# Editing a nanobody against an EthD domain-containing protein

Target, an EthD domain-containing protein from Alphaproteobacteria: MTSDPKAEVHKLLLFMKRRPDISVGAFREYYETRHMPLCMRYMRGATRYFRRYLEPVEGMAEPEFDVITELWFTSRAPVDAIIATLRKDAMPPDVIADELEFIDRAKSRFYAVSEVETDLGDV

Starting nanobody: EVQLVESGGGVVQPGGSLRLSCVASRIDVSKYVMAWYRQTPGNQRDWLATIYPSGSTYYADSVKGRFTVSRDNAKNTVYLQMNSLRPEDTALYYCRDMRDGYWGQGTLVTVSS

The two are predicted to dock like this:
């Protein structure tokens, strides 16, 4: 364990589904090579930025989403501000336009997270 | 499905003005982000202007100060006022709904003497 103090983490989750006319591979490639670099121009205050791509499980239905994007912040205020912006569909014009290239925007969902951890040290 | 019909294009001399209209169906222009683009042959469509439900507007540097996007909610119509037109503004102009990404058919603007 490092000597770093325990940092408070507040998370924003974004659930996105690919456009029906592109493959999962094309969706992932576009997000990593085009969309993520674009979003970095607007990234302020985030400490971590994840794209968690869902892997299909044999025998289970197609996932409702292709990716869960996760942003970490040191306080709740930027999470709430981004949610307010997303609810108004008021992201920057270039971000909205780029989403239309690969995301089915009507299916997007976004949440702040209330997180509870169980310490597994006793089990 | 969304339908967008652009009009108001034509031939104009340099320095002139035109007002483009985009009449929308099956989308409420007061509730969703709307944008204007233009396209020259052999090129991608270039973003020009965006209007938000709040009324806030944004412009590409190439048109800032010369073009104004606005809307009339009662007519479900978005406008692009183009002033101080230049030969390089010659293009096919498109309205786009930024909710689902539908395009209109385009209206041609030609700036020549």
């Amino acid at each position: 364990m490092t000597s770093d103090p325990k940092a408070e983490v507040h998370k924003l989750l974004l659930f996105m589904k690919r456009r029906p006319d592109i493959s999962v591979g094309a969706f992932r490639e576009y997000y990593e090579t085009r969309h993520m670099p674009l979003c970095m121009r607007y990234m302020r205050g985030a400490t971590r930025y994840f794209r968690r791509y869902l892997e299909p499980v044999e025998g289970m239905a197609e996932p409702e989403f292709d990716v869960i994007t996760e942003l970490w912040f040191t306080s709740r205020a930027p999470v709430d501000a981004i949610i307010a912006t997303l609810r108004k569909d008021a992201m920057p014009p270039d971000v909205i336009a780029d989403e239309l290239e690969f995301i089915d925007r009507a299916k997007s969902r976004f949440y702040a997270v209330s997180e509870v951890e169980t310490d597994l040290g006793d089990v | 499905e969304v339908q967008l019909v652009e009009s108001g294009g034509g031939v104009v001399q340099p320095g002139g003005s035109l007002r483009l209209s985009c009449v929308a169906s099956r989308i409420d222009v007061s509730k969703y982000v709307m944008a204007w683009y233009r396209q020259t042959p052999g090129n991608q469509r270039d973003w020009l202007a965006t209007i938000y439900p709040s009324g806030s507007t944004y412009y590409a540097d190439s048109v800032k100060g010369r073009f104004t996007v606005s809307r009339d909610n009662a007519k479900n119509t978005v406008y692009l006022q183009m002033n101080s037109l230049r030969p390089e503004d010659t293009a096919l102009y498109y309205c786009r709904d930024m909710r689902d990404g539908y395009w209109g058919q385009g209206t041609l603007v030609t700036v020549s003497s």

Every structure and every effect on binding described here came from computation rather than experiment.

## CDR3 and CDR2 along the target's helices

The first candidate carried Gly101→Tyr in the binder's CDR3 (numbered sequentially along the chain) and was predicted to bind much more weakly than the starting design, which served as the baseline. Gly101 had only grazed the target's Leu100, and with tyrosine there the model could not place the nanobody reliably. Glycine takes up little room and allows unusual backbone angles, so a large ring may have crowded the site or distorted the loop.

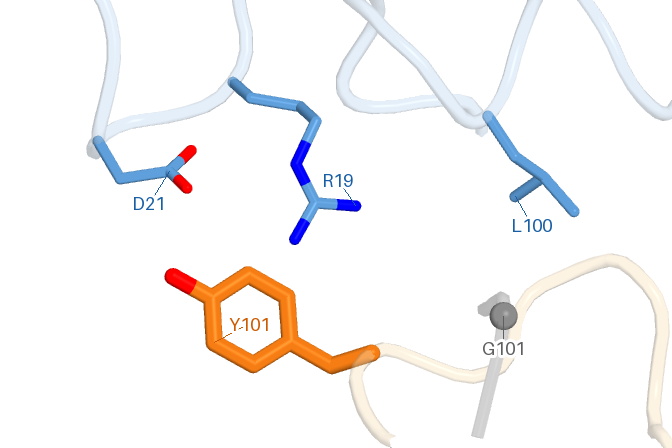
Gly101→Tyr overlaid on the baseline pose, with the old residue in gray, the new one in orange, and target residues Arg19, Asp21 and Leu100 in blue. Each close-up shows one of several predicted models, with close polar atoms joined by dashes; a bond that most other predictions lack is treated as absent in the text.

Thr50→Pro, in CDR2, left predicted binding about the same, and the edit was not kept. Threonine had rested against the target's Pro93, a helix residue, and proline did likewise. This suggested that a compact side chain was enough for the contact and that the threonine hydroxyl added little.

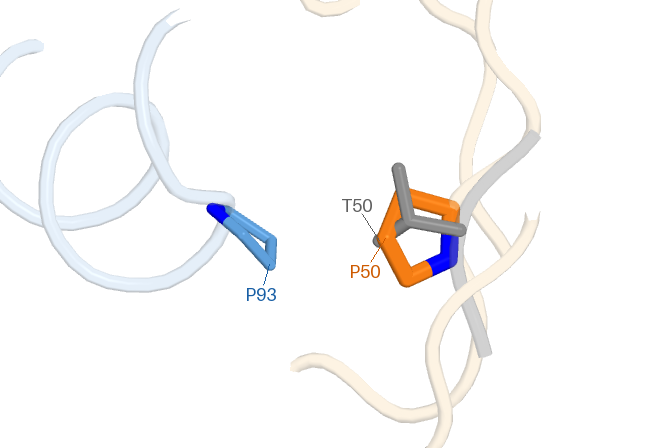
Thr50→Pro beside the target's Pro93.

With Tyr52→Leu, also in CDR2, the nanobody was much less likely to bind, by the model. Tyr52 had lain against the target's Asp89, Ala90 and Pro93 while forming a hydrogen bond to the backbone of target Met91. The leucine candidate had no dependable binding arrangement. Leucine is hydrophobic but has neither a flat ring nor a hydroxyl, and either loss could have mattered.

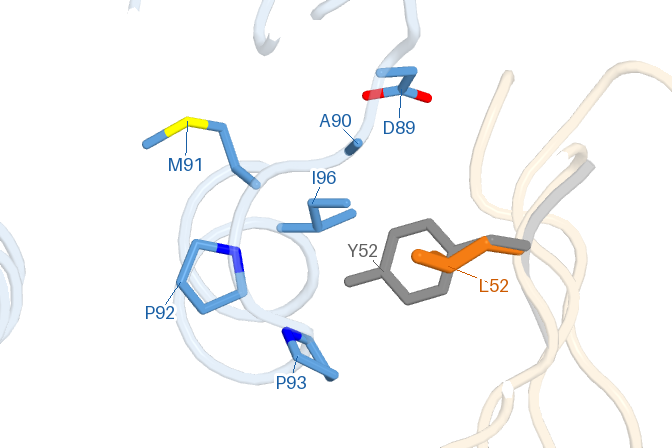
Tyr52→Leu overlaid on the baseline pose, with target residues Asp89 through Pro93 and Ile96.

Tyr52→Met was predicted to bind far more weakly than the baseline. Methionine is longer and more flexible than leucine, yet no convincing complex emerged. Flexibility apparently could not replace the tyrosine's fit against the target's loop or its hydrogen bond to Met91, and Tyr52 stayed.

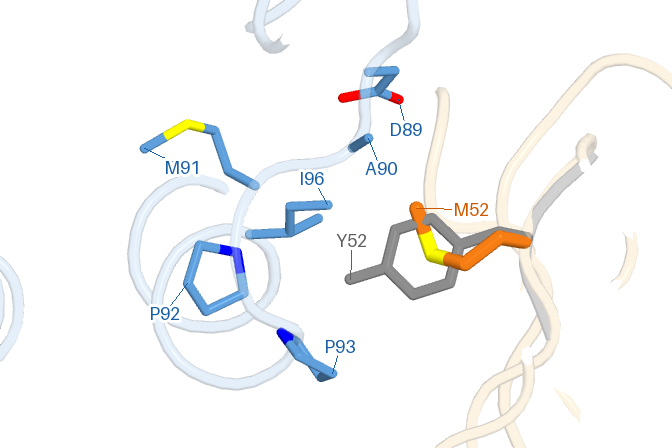
Tyr52→Met superimposed on the baseline pose, with target residues Asp89 through Pro93 and Ile96.

In CDR3, Arg99→Trp made binding much less likely, by the model. Arg99 had made only glancing contact with the target's Leu100 and Arg105, but with tryptophan the nanobody's placement became uncertain. Those light contacts did not explain so large a loss. Exchanging a flexible, charged side chain for a rigid ring system may have changed the shape of CDR3.

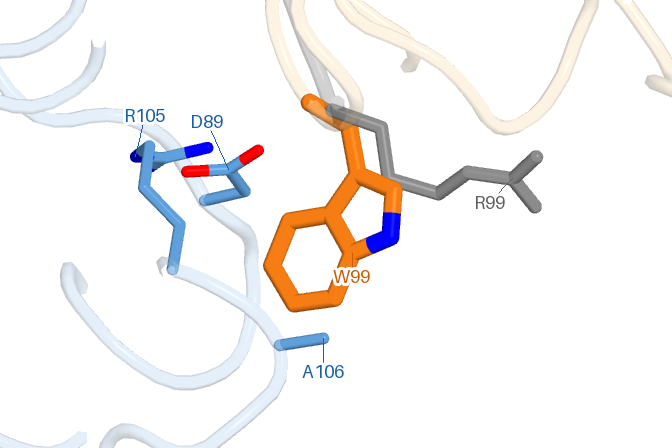
Arg99→Trp overlaid on the baseline pose, near target residues Asp89, Arg105 and Ala106.

Asp100→Tyr, one position further along CDR3, was predicted to bind much more tightly, and this candidate became the baseline. Aspartate had only brushed the target's Leu100 and Ala106, whereas tyrosine settled against Ala106. Both target side chains are nonpolar and offer a carboxylate no partner. The gain plausibly came from covering the alanine's methyl group with an aromatic ring, from removing a poorly placed charge, or from both.

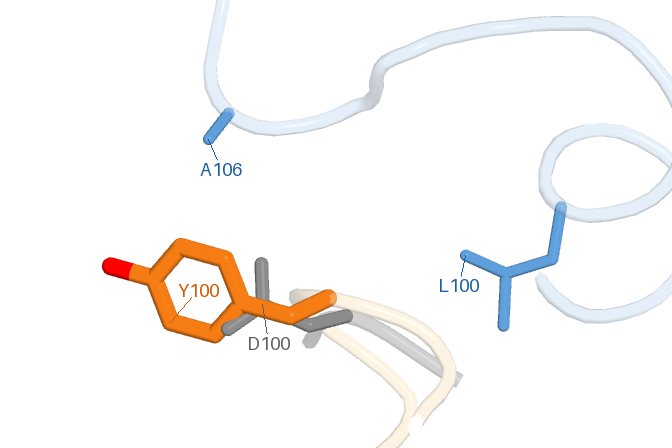
Asp100→Tyr with the target's Leu100 and Ala106.

## CDR3 around the target's Leu100 and Ala106

Arg96→Trp, made in CDR3 with Tyr100 now in place, was predicted to bind far more weakly. Arg96 had leaned on the target's Leu100, and the tryptophan candidate could not be positioned with confidence. Although arginine is charged at its tip, its slender hydrocarbon stem can make a good contact with leucine. A broad, rigid indole may not have fitted the same space.

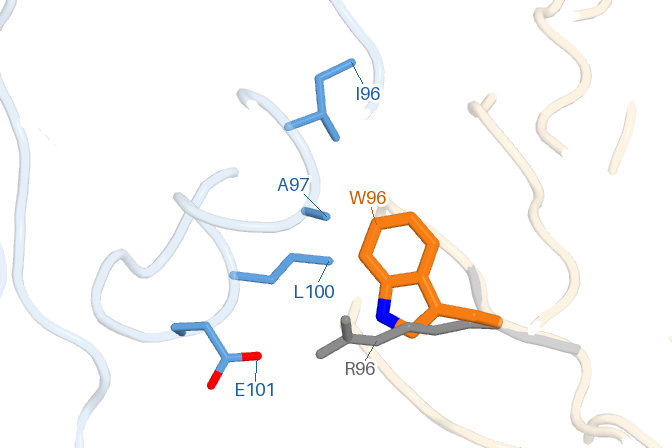
Arg96→Trp overlaid on the baseline pose, with target residues Ile96, Ala97, Leu100 and Glu101.

The Gly101→Glu candidate was much less likely to bind than the baseline, by the model. Where glycine had made marginal contact with the target's Leu100, glutamate gave no reliable complex. Glutamate differs greatly from the tyrosine tried here earlier, so the shared result pointed toward a need for glycine's size or flexibility more than toward a problem with charge alone.

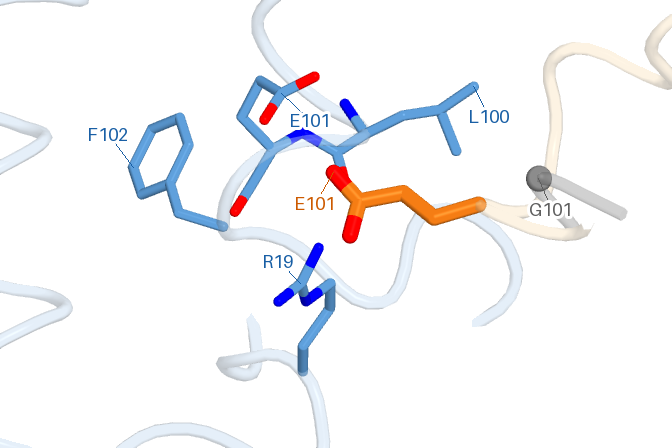
Gly101→Glu superimposed on the baseline pose, with target residues Arg19, Leu100, Glu101 and Phe102.

For Arg96→Asp, the prediction was much weaker binding. The arginine's contact with target Leu100 gave way to an unresolved interface. Aspartate both shortens the side chain and reverses its charge. Since a large aromatic residue had fared badly too, the position seemed to depend on arginine's flexible reach, its positive charge, or the two together.

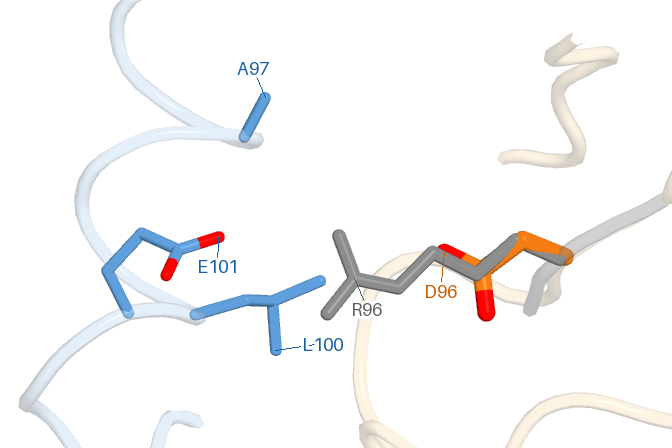
Arg96→Asp overlaid on the baseline pose, near target residues Ala97, Leu100 and Glu101.

Tyr100→Pro left the nanobody far less likely to bind, by the model. The edit removed the ring that had covered the target's Ala106, and no trustworthy placement remained. Proline also restricts the backbone and lacks an amide hydrogen, so it may have bent CDR3 as well as giving up contact surface. Tyr100 was retained.

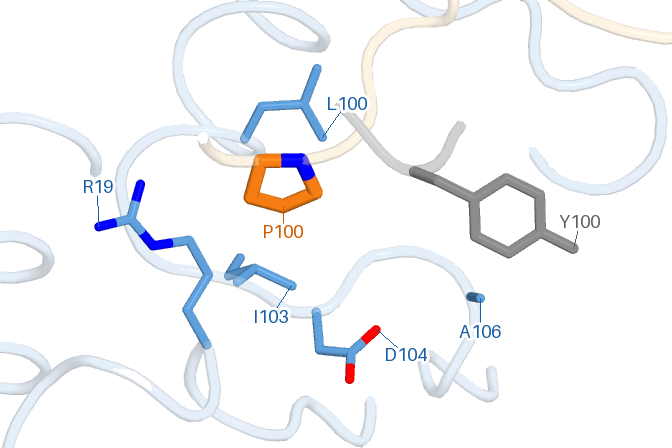
Tyr100→Pro overlaid on the baseline pose, with target residues Arg19, Leu100, Ile103, Asp104 and Ala106.

## The hydrogen-bonding residues and their neighbors

Tyr52→Phe, in CDR2, was predicted to bind more weakly and was set aside. In this baseline, Tyr52 contacted the target's Ala90, Pro93 and Ile96 and hydrogen-bonded to the Met91 backbone. Phenylalanine kept those packing contacts and added target Asp89, but the hydrogen bond was gone.

Because the two side chains differ only by a hydroxyl, this was good evidence that the bond contributed. Phenylalanine also preserved a defined complex, which leucine and methionine had not done on the earlier baseline, suggesting that the ring had value of its own.

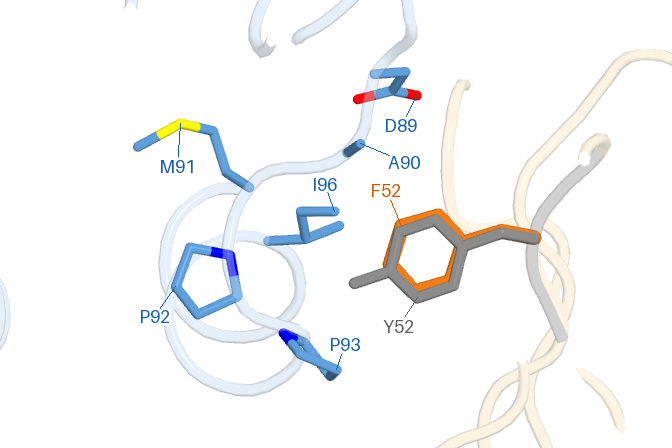
Tyr52→Phe with target residues Asp89 through Pro93 and Ile96.

Back in CDR3, Gly101→Leu made the nanobody much less likely to bind, by the model. A leucine could in principle turn glycine's faint contact with target Leu100 into a hydrophobic pairing, but the model found no convincing arrangement. Aromatic, acidic and aliphatic replacements had now all done poorly, consistent with a site that had little room or needed glycine's backbone freedom.

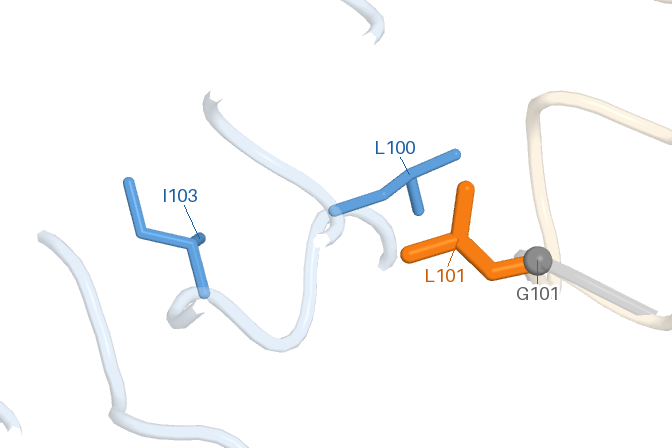
Gly101→Leu superimposed on the baseline pose, beside the target's Leu100 and Ile103.

Met98→Leu, also in CDR3, was predicted to bind much more weakly. Met98 had stretched across the target's Ile96, Ala97 and Leu100, and its backbone had formed a hydrogen bond to target Arg105. With leucine, the complex was no longer well defined. Leucine offers the same backbone groups, so the likelier cause was its shorter, branched side chain, which may not have followed the helix surface as methionine did.

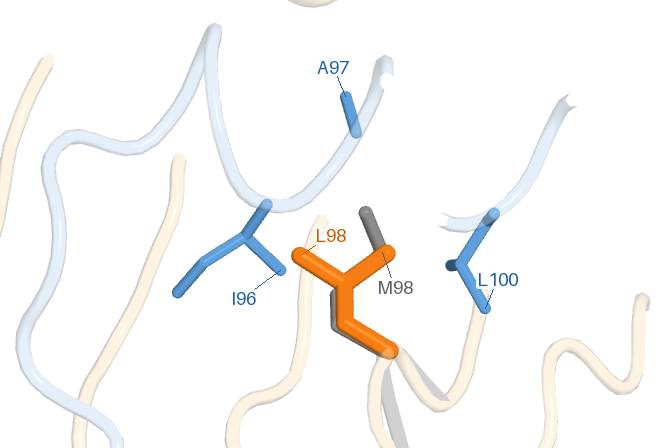
Met98→Leu overlaid on the baseline pose, with target residues Ile96, Ala97 and Leu100.

With Arg99→Asp, binding was far less likely, by the model. In this baseline Arg99 skimmed the target's Leu100, Arg105 and Ala106. An acidic residue near Arg105 might have formed a salt bridge, but the candidate had no reliable placement. As with tryptophan, the contacts did not account for the loss, and arginine may instead have supported the loop's conformation.

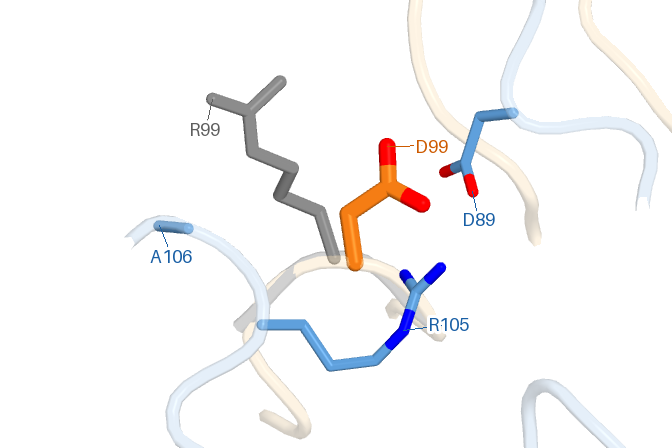
Arg99→Asp overlaid on the baseline pose, near target residues Asp89, Arg105 and Ala106.

## CDR1 and CDR2 around the target's Asp89 and Pro93

Tyr58→Met, in CDR2, was predicted to bind more tightly and joined Tyr100 in the baseline. Both tyrosine and methionine sat against the target's Pro93, so the contact changes lay elsewhere. The binder's Val33 gained a contact with target Ile96, while its Tyr52 lost the one with Pro93. A slimmer, more flexible side chain may have let the nanobody settle a little differently on the target.

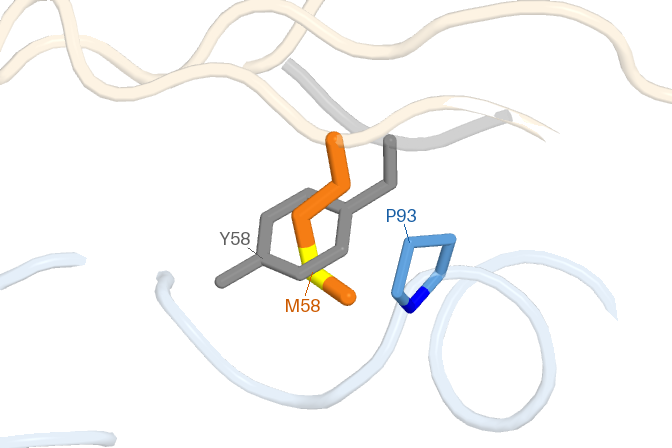
Tyr58→Met beside the target's Pro93.

Val33→Phe, in CDR1, was predicted to bind far more weakly than this new baseline. Valine had fitted against the target's Asp89 and Ile96, whereas phenylalanine left the binding arrangement uncertain. A small side chain already reached both residues, so the much larger ring probably crowded the interface.

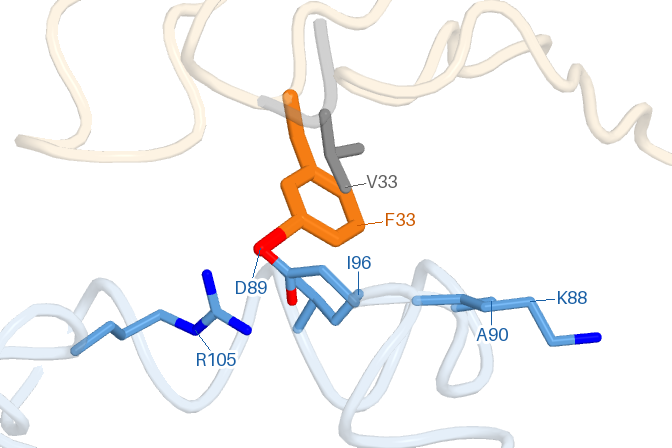
Val33→Phe with target residues Lys88, Asp89, Ala90, Ile96 and Arg105.

The Tyr52→Ile candidate was much less likely to bind, by the model. Tyr52 had pressed against the target's Asp89 and Ala90 and hydrogen-bonded to the Met91 backbone. Isoleucine lost that bond and only grazed target Lys88, Asp89 and Ala90. The binder's Val33 also parted from target Ile96, and its Thr50 from target Pro93, suggesting that the tyrosine had helped seat the neighboring residues.

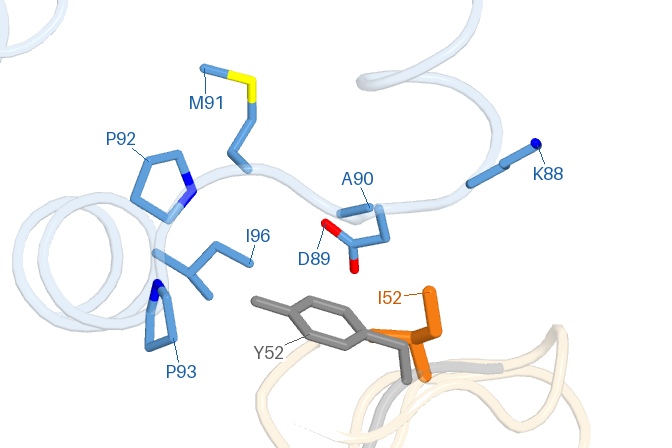
Tyr52→Ile with target residues Lys88 through Pro93 and Ile96.

## The interface as a whole

The best design carried Tyr58→Met/Asp100→Tyr and was predicted to bind much more tightly than the starting nanobody, with a confidently modelled interface.

Its sequence: EVQLVESGGGVVQPGGSLRLSCVASRIDVSKYVMAWYRQTPGNQRDWLATIYPSGSTMYADSVKGRFTVSRDNAKNTVYLQMNSLRPEDTALYYCRDMRYGYWGQGTLVTVSS

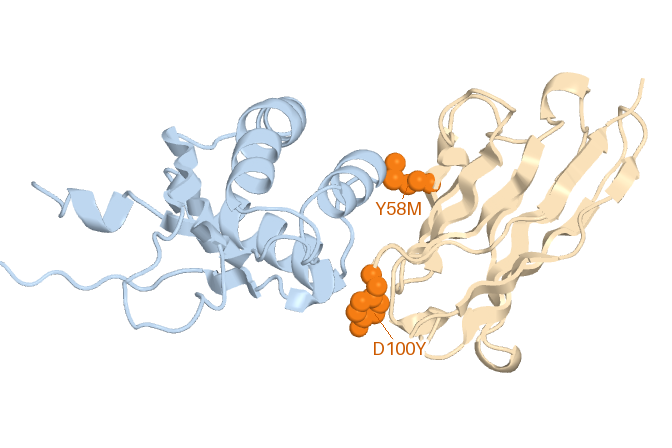
The whole final complex, with the target in pale blue, the binder in pale orange, and the binder's Met58 and Tyr100 side chains as orange spheres.

The predictions favored a binder that covered the target's largely nonpolar surface from Pro93 to Ala106 while holding the adjacent loop. At that loop, binder position 52 was best served by tyrosine, with a ring to lie against Asp89 and Ala90 and a hydroxyl to reach the Met91 backbone. The binder's small Val33 spanned target Asp89 and Ile96. Around target Pro93 sat the framework residue Trp47, a compact threonine at position 50, where proline had done about as well, and methionine in preference to tyrosine at position 58.

In CDR3, the predictions favored unbranched Met98 across the target's Ile96, Ala97 and Leu100, the long Arg96 against that same leucine, and aromatic Tyr100 over target Ala106. They also favored keeping Gly101 and Arg99, the latter resting against Ala106 in the final design.

The predictions argued against adding a side chain at binder position 101, placing bulky rings at 33, 96 or 99, reversing the charge at 96 or 99, and putting proline at 100. Even the conservative edits Tyr52→Phe and Met98→Leu weakened predicted binding, and a residue that made little contact with the target was not necessarily free to change.